A binder at this site had to cover exposed hydrophobic side chains while accommodating the charged groups and backbone carbonyls scattered among them. The target was a helix-turn-helix transcriptional regulator from Bacillales, and the binder was a nanobody. All the structures and binding effects described here were computed, and none was measured.

Target sequence: MKLNEWLLNYRKDSGLTQQEVADKAGMARTTYSSIEQGRRKPSVAKAMRIASLLGFKWTLFFDEKLRDSSHCFEDKKVKT

Starting nanobody: EVQLVESGGGLVQAGGSLRLSCVASGIITDDDVLAWYRQPPGNERDWVATIIRRRLRYADSVKGRFTVSRDNAKNTLYLQMNSLEPEDTATYYCWDVPRDIWGQGTLVTVSS

A model of the two together, with the target as the first chain:
Amino acid sequence: MKLNEWLLNYRKDSGLTQQEVADKAGMARTTYSSIEQGRRKPSVAKAMRIASLLGFKWTLFFDEKLRDSSHCFEDKKVKT
Amino acid sequence: EVQLVESGGGLVQAGGSLRLSCVASGIITDDDVLAWYRQPPGNERDWVATIIRRRLRYADSVKGRFTVSRDNAKNTLYLQMNSLEPEDTATYYCWDVPRDIWGQGTLVTVSS
């Protein structure tokens, strides 16, 4: 099982709990937790909801070249 | 159920400004999560900005040029777009994130 550390960092920086993210993204907390823990890859719809809430491009879920361990690097545009 | 209607799009010269509005048919509050997306011609919808409570988030490509605001009394979300570039040409959508409700979009064309 591989933790999605980049996603965890975006959530921590946003100041939201897993429950708060799930509620505001319109999904169950267990679903969000599985995505953050790397046990489940989100659908495009779920990816867009999470990304919009946490402030990154949803394609980051699906393109490892765009993933970083720190969301602070997302201040610069990353090639899509 | 909320319905969203965007307006304010149009043709503008590079360097110009536009203000987009997204009017909700229901009451919006600070607890709602609303976002602006844009879809350039022939491309996928791309995230622009999100407002949640008092926290504002922007895509890197628009930081410093675009500003999101919300008027809860008017049930309206705004996107103020300054220093527009031709690359900003797109159909702009507002989106109620938890409910997965999109507006119909408003076209912004930025000419050089």
């Amino acid at each position: 099982m591989k933790l999605n550390e980049w996603l965890l960092n975006y959530r921590k920086d946003s100041g939201l709990t897993q429950q708060e993210v799930a509620d505001k993204a319109g999904m169950a907390r267990t679903t969000y937790s599985s995505i953050e823990q790397g046990r489940r890859k989100p659908s495009v719809a779920k990816a867009m909801r999470i990304a919009s809430l946490l402030g990154f491009k949803w394609t980051l879920f699906f393109d490892e070249k765009l993933r970083d361990s720190s969301h602070c690097f997302e201040d610069k545009k990353v090639k899509t | 159920e909320v319905q969203l209607v965007e307006s304010g799009g149009g043709l503008v010269q590079a360097g110009g400004s536009l203000r987009l509005s997204c009017v909700a048919s229901g009451i919006i509050t600070d607890d709602d999560v609303l976002a602006w997306y844009r879809q350039p011609p022939g491309n996928e919808r791309d995230w622009v900005a999100t407002i949640i409570r008092r926290r504002l988030r922007y895509a890197d490509s628009v930081k410093g040029r675009f500003t999101v605001s919300r008027d809860n009394a008017k049930n309206t979300l705004y996107l103020q777009m300054n220093s527009l570039e031709p690359e900003d040409t797109a159909t702009y959508y507002c989106w109620d994130v938890p409910r997965d409700i999109w507006g119909q979009g408003t076209l912004v064309t930025v000419s050089s």

Numbering runs sequentially along each chain, without an antibody scheme. In the starting model, the nanobody's framework residues Y37, E44 through W47, and W102 met the target between M48 and W58. CDR1 lay against target K24 and L53, CDR2 reached toward S14 and L16, and CDR3 covered R49. Each round mutated the best design so far, called the parent.

Round 1 introduced I52W in CDR2, which was predicted to improve binding greatly. The isoleucine had rested on target L16 alone, whereas tryptophan spanned L16, K24 and L53. Its broad ring probably suited a patch formed by two leucines and a lysine's hydrocarbon stem. The pose also shifted: binder D31 gained a salt bridge to target K24, while binder R53 lost its bridge to E20 and R55 its hydrogen bond to the D13 backbone. This variant became the parent.

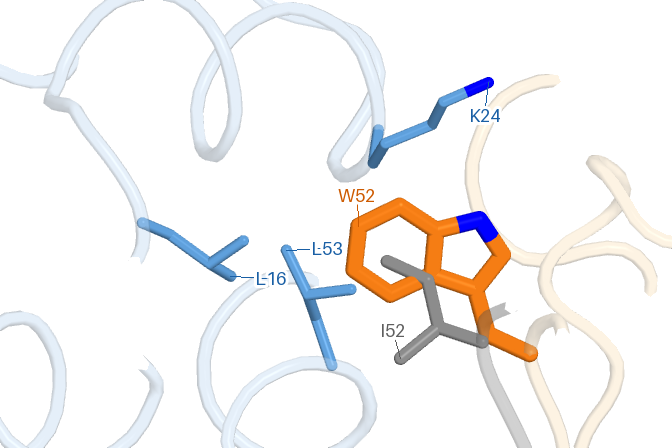
I52W is shown with the old side chain in gray, the new one in orange, and target L16, K24 and L53 in blue. Each close-up shows one of several predicted models, with close polar atoms joined by dashes; some don't hold up in repeat predictions, and the text doesn't count them.

In round 2, W95Y in CDR3 was expected to enhance affinity, and it was carried forward. Tryptophan had packed against target M48 and R49, while tyrosine only grazed A45, M48, R49 and S52. Binder V97 gained packing on target S52, though Y37 lost its packing on M48 and W47 on S52. A smaller residue may have fitted more easily, but the contacts did not clearly explain the gain.

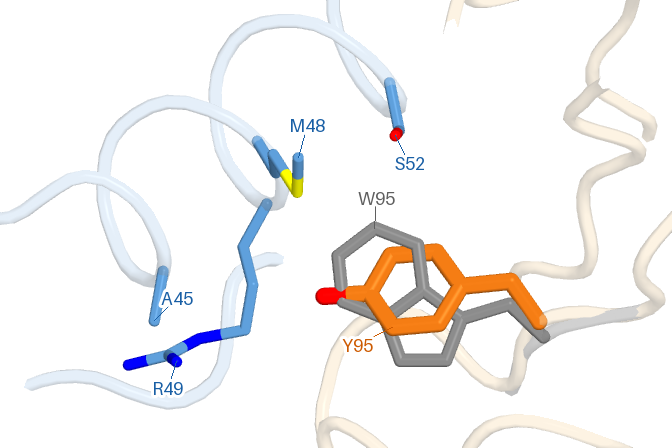
W95Y is shown beside target A45, M48, R49 and S52.

Round 3 combined D31E, R55H, Y95R and D100E, and the set was predicted to impair binding severely. In the parent, D31 and D100 formed salt bridges with target K24 and R49, respectively, while R55 and Y95 made only light contact. The variant could not be placed reliably on the target, so no single mutation could be blamed from this round.

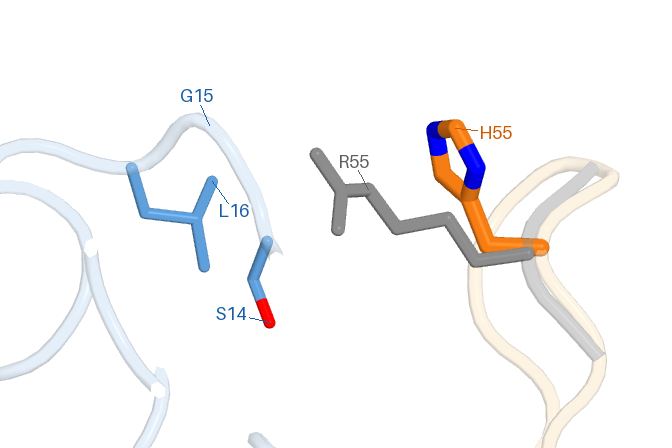
R55H is overlaid on the parent's pose near target S14, G15 and L16.

With P98E in round 4, affinity was expected to fall sharply. This CDR3 proline had skimmed target D23 through G26 and R49, and no dependable complex emerged for the glutamate. Despite the nearby K24 and R49, a carboxylate may have been repelled by target D23 and the local backbone carbonyls.

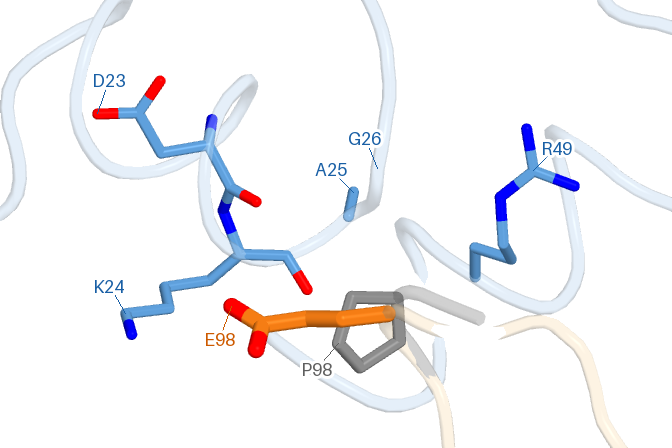
P98E is overlaid on the parent's pose beside target D23 through G26 and R49.

Round 5 tested Y95R alone, and it was predicted to impair binding heavily. The tyrosine had sat close to target M48 and R49, so arginine plausibly put a positive charge in a partly hydrophobic space beside another arginine. Its actual placement remained uncertain, but this mutation could have sufficed to cause the loss in round 3.

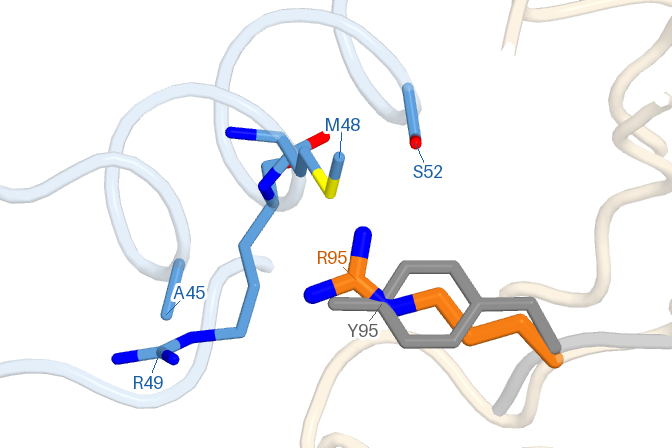
Y95R is superimposed on the parent's pose with target A45, M48, R49 and S52.

D31N, in CDR1, followed in round 6 and was expected to reduce affinity substantially. Asparagine kept the backbone hydrogen bond to target K24 but lost the salt bridge, and binder Y37 lost its hydrogen bond to the M48 backbone. Since aspartate and asparagine are nearly the same size, the missing charge was the likely cause.

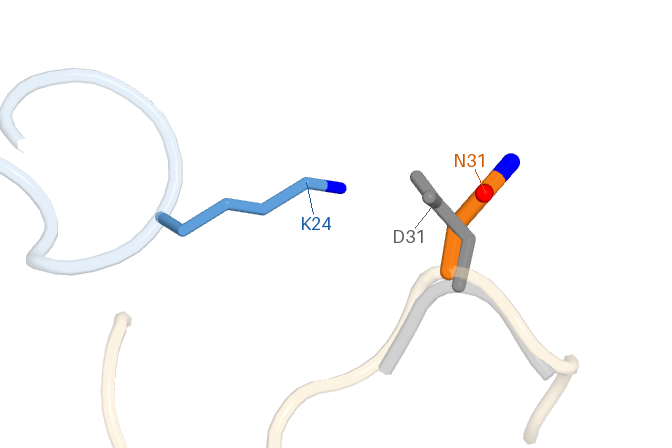
D31N is shown next to target K24.

Round 7 brought together V33A, R55L, Y95F and P98G, leaving predicted binding about the same. Alanine gave up valine's packing on target K24 and L53, retaining only a faint touch on L53. Meanwhile, L55 packed against target L16, F95 lay against R49, and the G98 backbone hydrogen-bonded to R49. In the shifted pose, binder R53, R57 and V97 gained polar contacts with target E20, S14 and R49, respectively, but D100 lost its salt bridge. Gains and losses apparently cancelled, and the parent was retained.

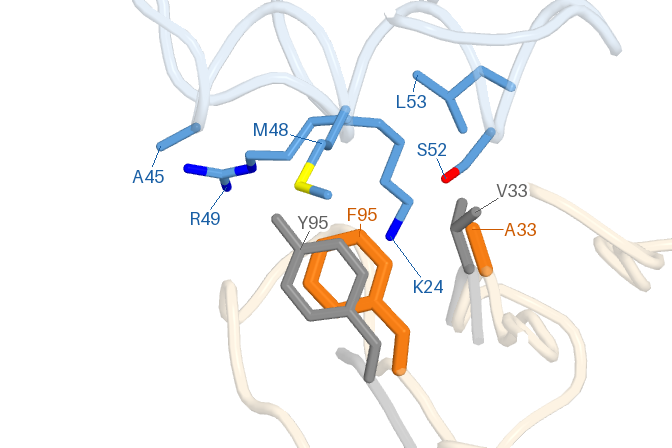
Y95F and V33A are shown with target K24, A45, M48, R49, S52 and L53.

In round 8, A35H in CDR1 was predicted to impair binding severely. Alanine had just reached target S52, and the histidine variant had no trustworthy pose. There was probably too little room for a ring against that helix.

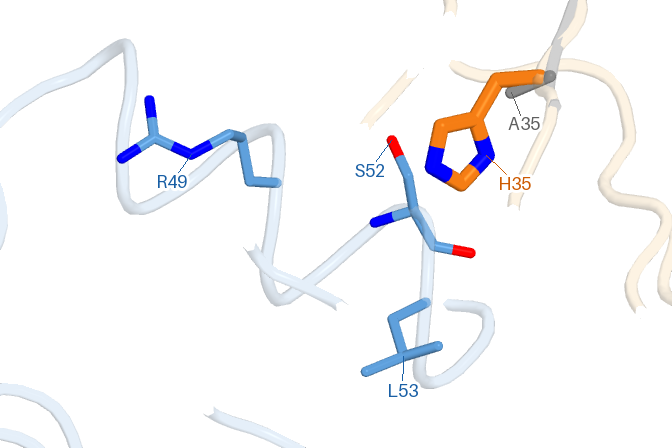
A35H is overlaid on the parent's pose near target R49, S52 and L53.

Round 9 tried P98T, with essentially no change in expected affinity. Where proline had made glancing contacts, threonine packed against target K24 and hydrogen-bonded to its backbone. The new bond may only have repaid the cost of shedding water or losing proline's rigidity, and the mutation was not adopted in this round.

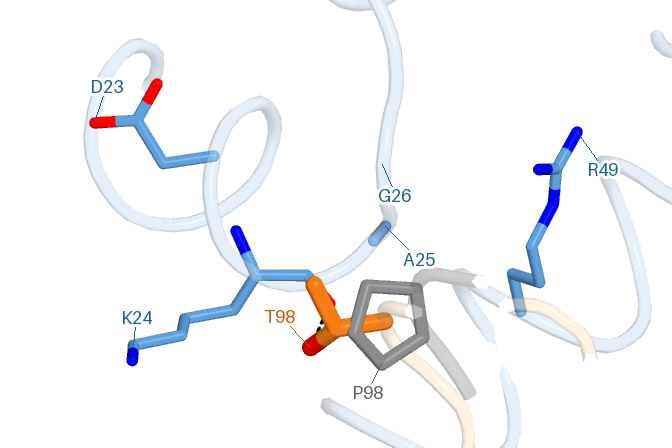
P98T is shown beside target D23 through G26 and R49.

Predicted binding also held steady with P98L in round 10, leaving the parent in place. Leucine brushed target D23 through G26 much as proline had, but no longer reached R49. Binder V97 lost its packing on target S52, and D100 on R49, at little apparent cost.

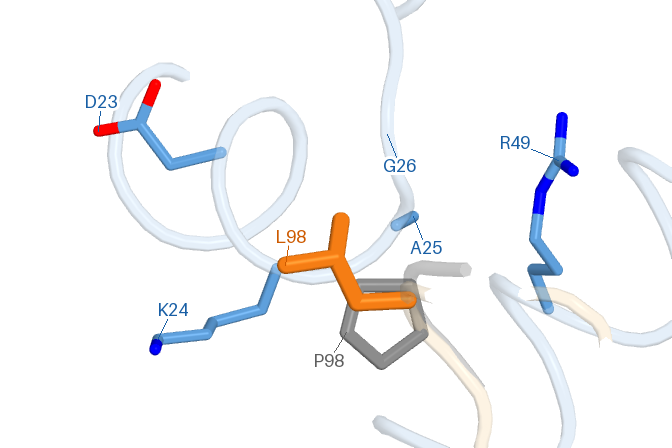
P98L is drawn with target D23 through G26 and R49.

Round 11 made P98D, which was expected to reduce affinity drastically. No reliable pose was available to compare with proline's light contacts. Both acids had now fared badly where threonine and leucine were tolerated, suggesting that the trouble was negative charge near target D23.

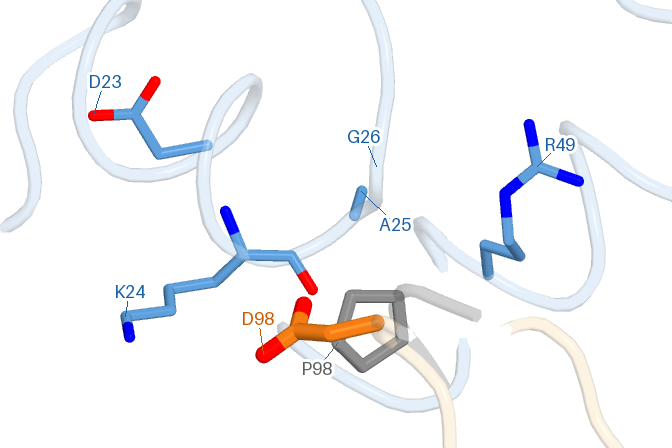
P98D is superimposed on the parent's pose beside target D23 through G26 and R49.

For V97W in round 12, the prediction was greatly impaired binding. This CDR3 valine had fitted against target R49 and S52. Tryptophan was probably too bulky for that space, although the complex was too uncertain to show it.

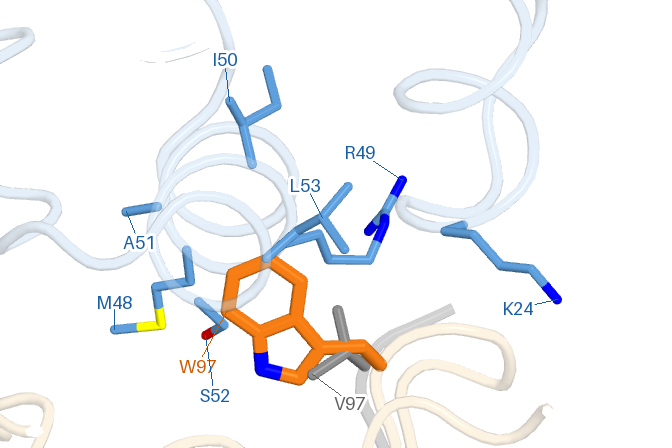
V97W is overlaid on the parent's pose with target K24 and M48 through L53.

Round 13 combined V33Y, R55F, V97I and P98D, which together were expected to reduce affinity sharply. The parent's V33 had packed against target K24 and L53, and its V97 against R49 and S52, but the variant's contacts could not be assigned. P98D had been damaging alone, so little could be concluded about its companions.

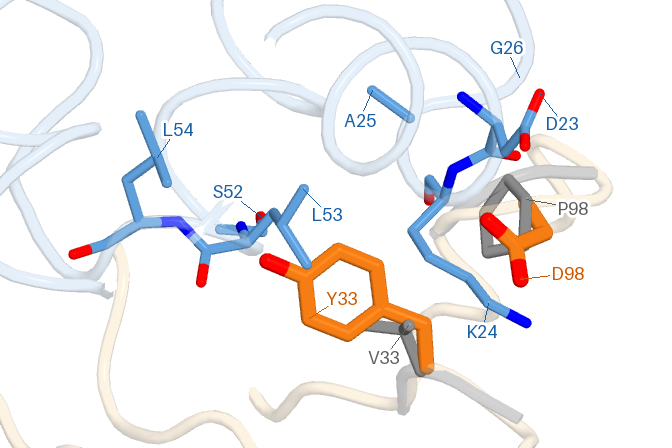
V33Y and P98D are overlaid on the parent's pose near target D23 through G26 and S52 through L54.

P98Y, in round 14, was predicted to leave binding roughly unchanged. Tyrosine replaced proline's loose contacts with packing on target G26 and a backbone hydrogen bond to R49. Binder V97 also gained a backbone bond to R49 but lost its packing on S52, and D100 lost its salt bridge. Position 98 evidently had room for a large neutral residue, but the parent stayed.

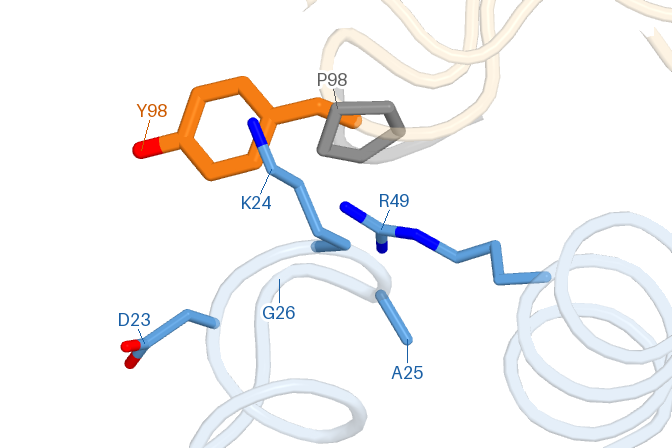
P98Y is shown against target D23 through G26 and R49.

Round 15 introduced D32T, R57P, Y95M and P98T, a set predicted to improve binding, and it became the parent. Position 32 made no steady target contact before or after, and P57 lay on target G55 as arginine had. M95 packed against target R49, which tyrosine had only grazed, while T98 again packed on K24 and bonded to its backbone. Binder W47 regained contact with target S52. P98T alone had been neutral and the others were never isolated, so the credit belonged to the combination.

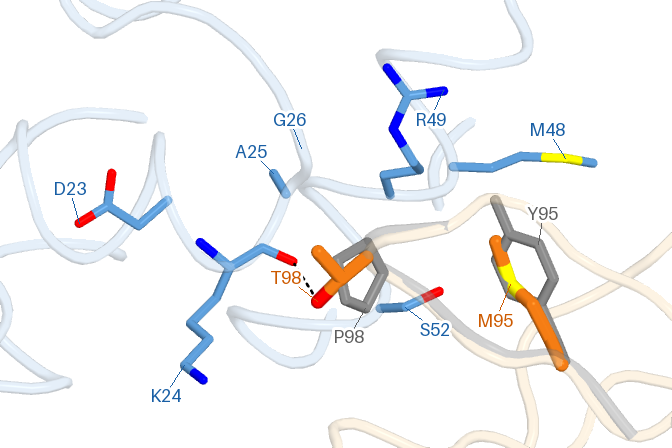
P98T and Y95M are shown with target D23 through G26, M48, R49 and S52.

In round 16, R55K in CDR2 was expected to reduce affinity and was discarded. In the new parent, R55 packed against target S14 and hydrogen-bonded to both S14 and the L53 backbone. Lysine managed only a bond to the S14 backbone, although binder W47 gained packing on target K57. With charge conserved, the loss probably reflected arginine's longer reach and its additional hydrogen-bond donors.

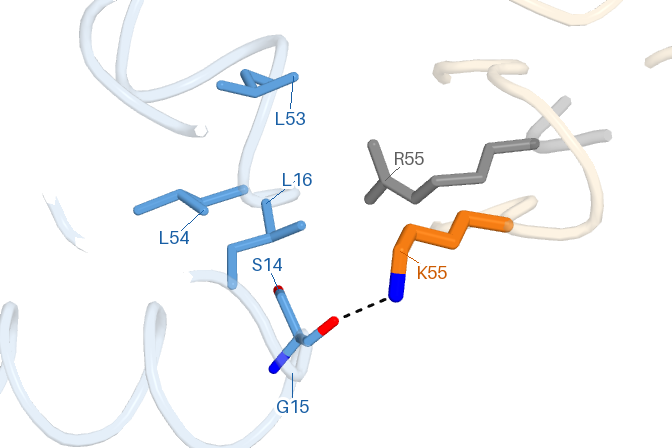
R55K is shown among target S14, G15, L16, L53 and L54.

The best design was the one from round 15, carrying D32T, I52W, R57P, W95M and P98T relative to the start. It was predicted to bind far better than the starting nanobody, with a confidently modelled interface.

Final sequence: EVQLVESGGGLVQAGGSLRLSCVASGIITDDTVLAWYRQPPGNERDWVATIWRRRLPYADSVKGRFTVSRDNAKNTLYLQMNSLEPEDTATYYCMDVTRDIWGQGTLVTVSS

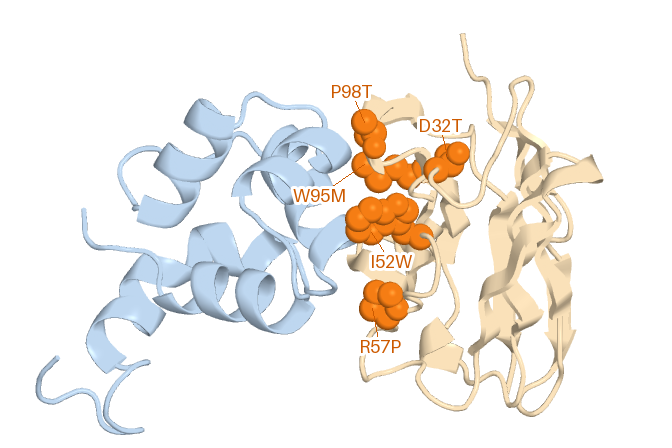
The whole final complex is shown with the target in pale blue, the binder in pale orange, and side chains that differ from the start as orange spheres.

Overall, the predictions favored a broad aromatic at binder position 52, covering target L16, K24 and L53 alongside V33. They also favored aspartate at 31 to pair with target K24 and, in the final background, arginine over lysine at 55. Binder M95, V97 and D100 surrounded target R49, where position 95 seemed to suit an uncharged residue smaller than tryptophan, and the D100 salt bridge could apparently be traded for other contacts. Binder Y37, E44 through W47, T50 and W102 held the target between M48 and W58, though none was tested by mutation. Position 98 accepted neutral side chains of varied size. The changes to avoid, by these predictions, were an acid at 98, arginine at 95, loss of the charge at 31, and bulky rings at 35 or 97.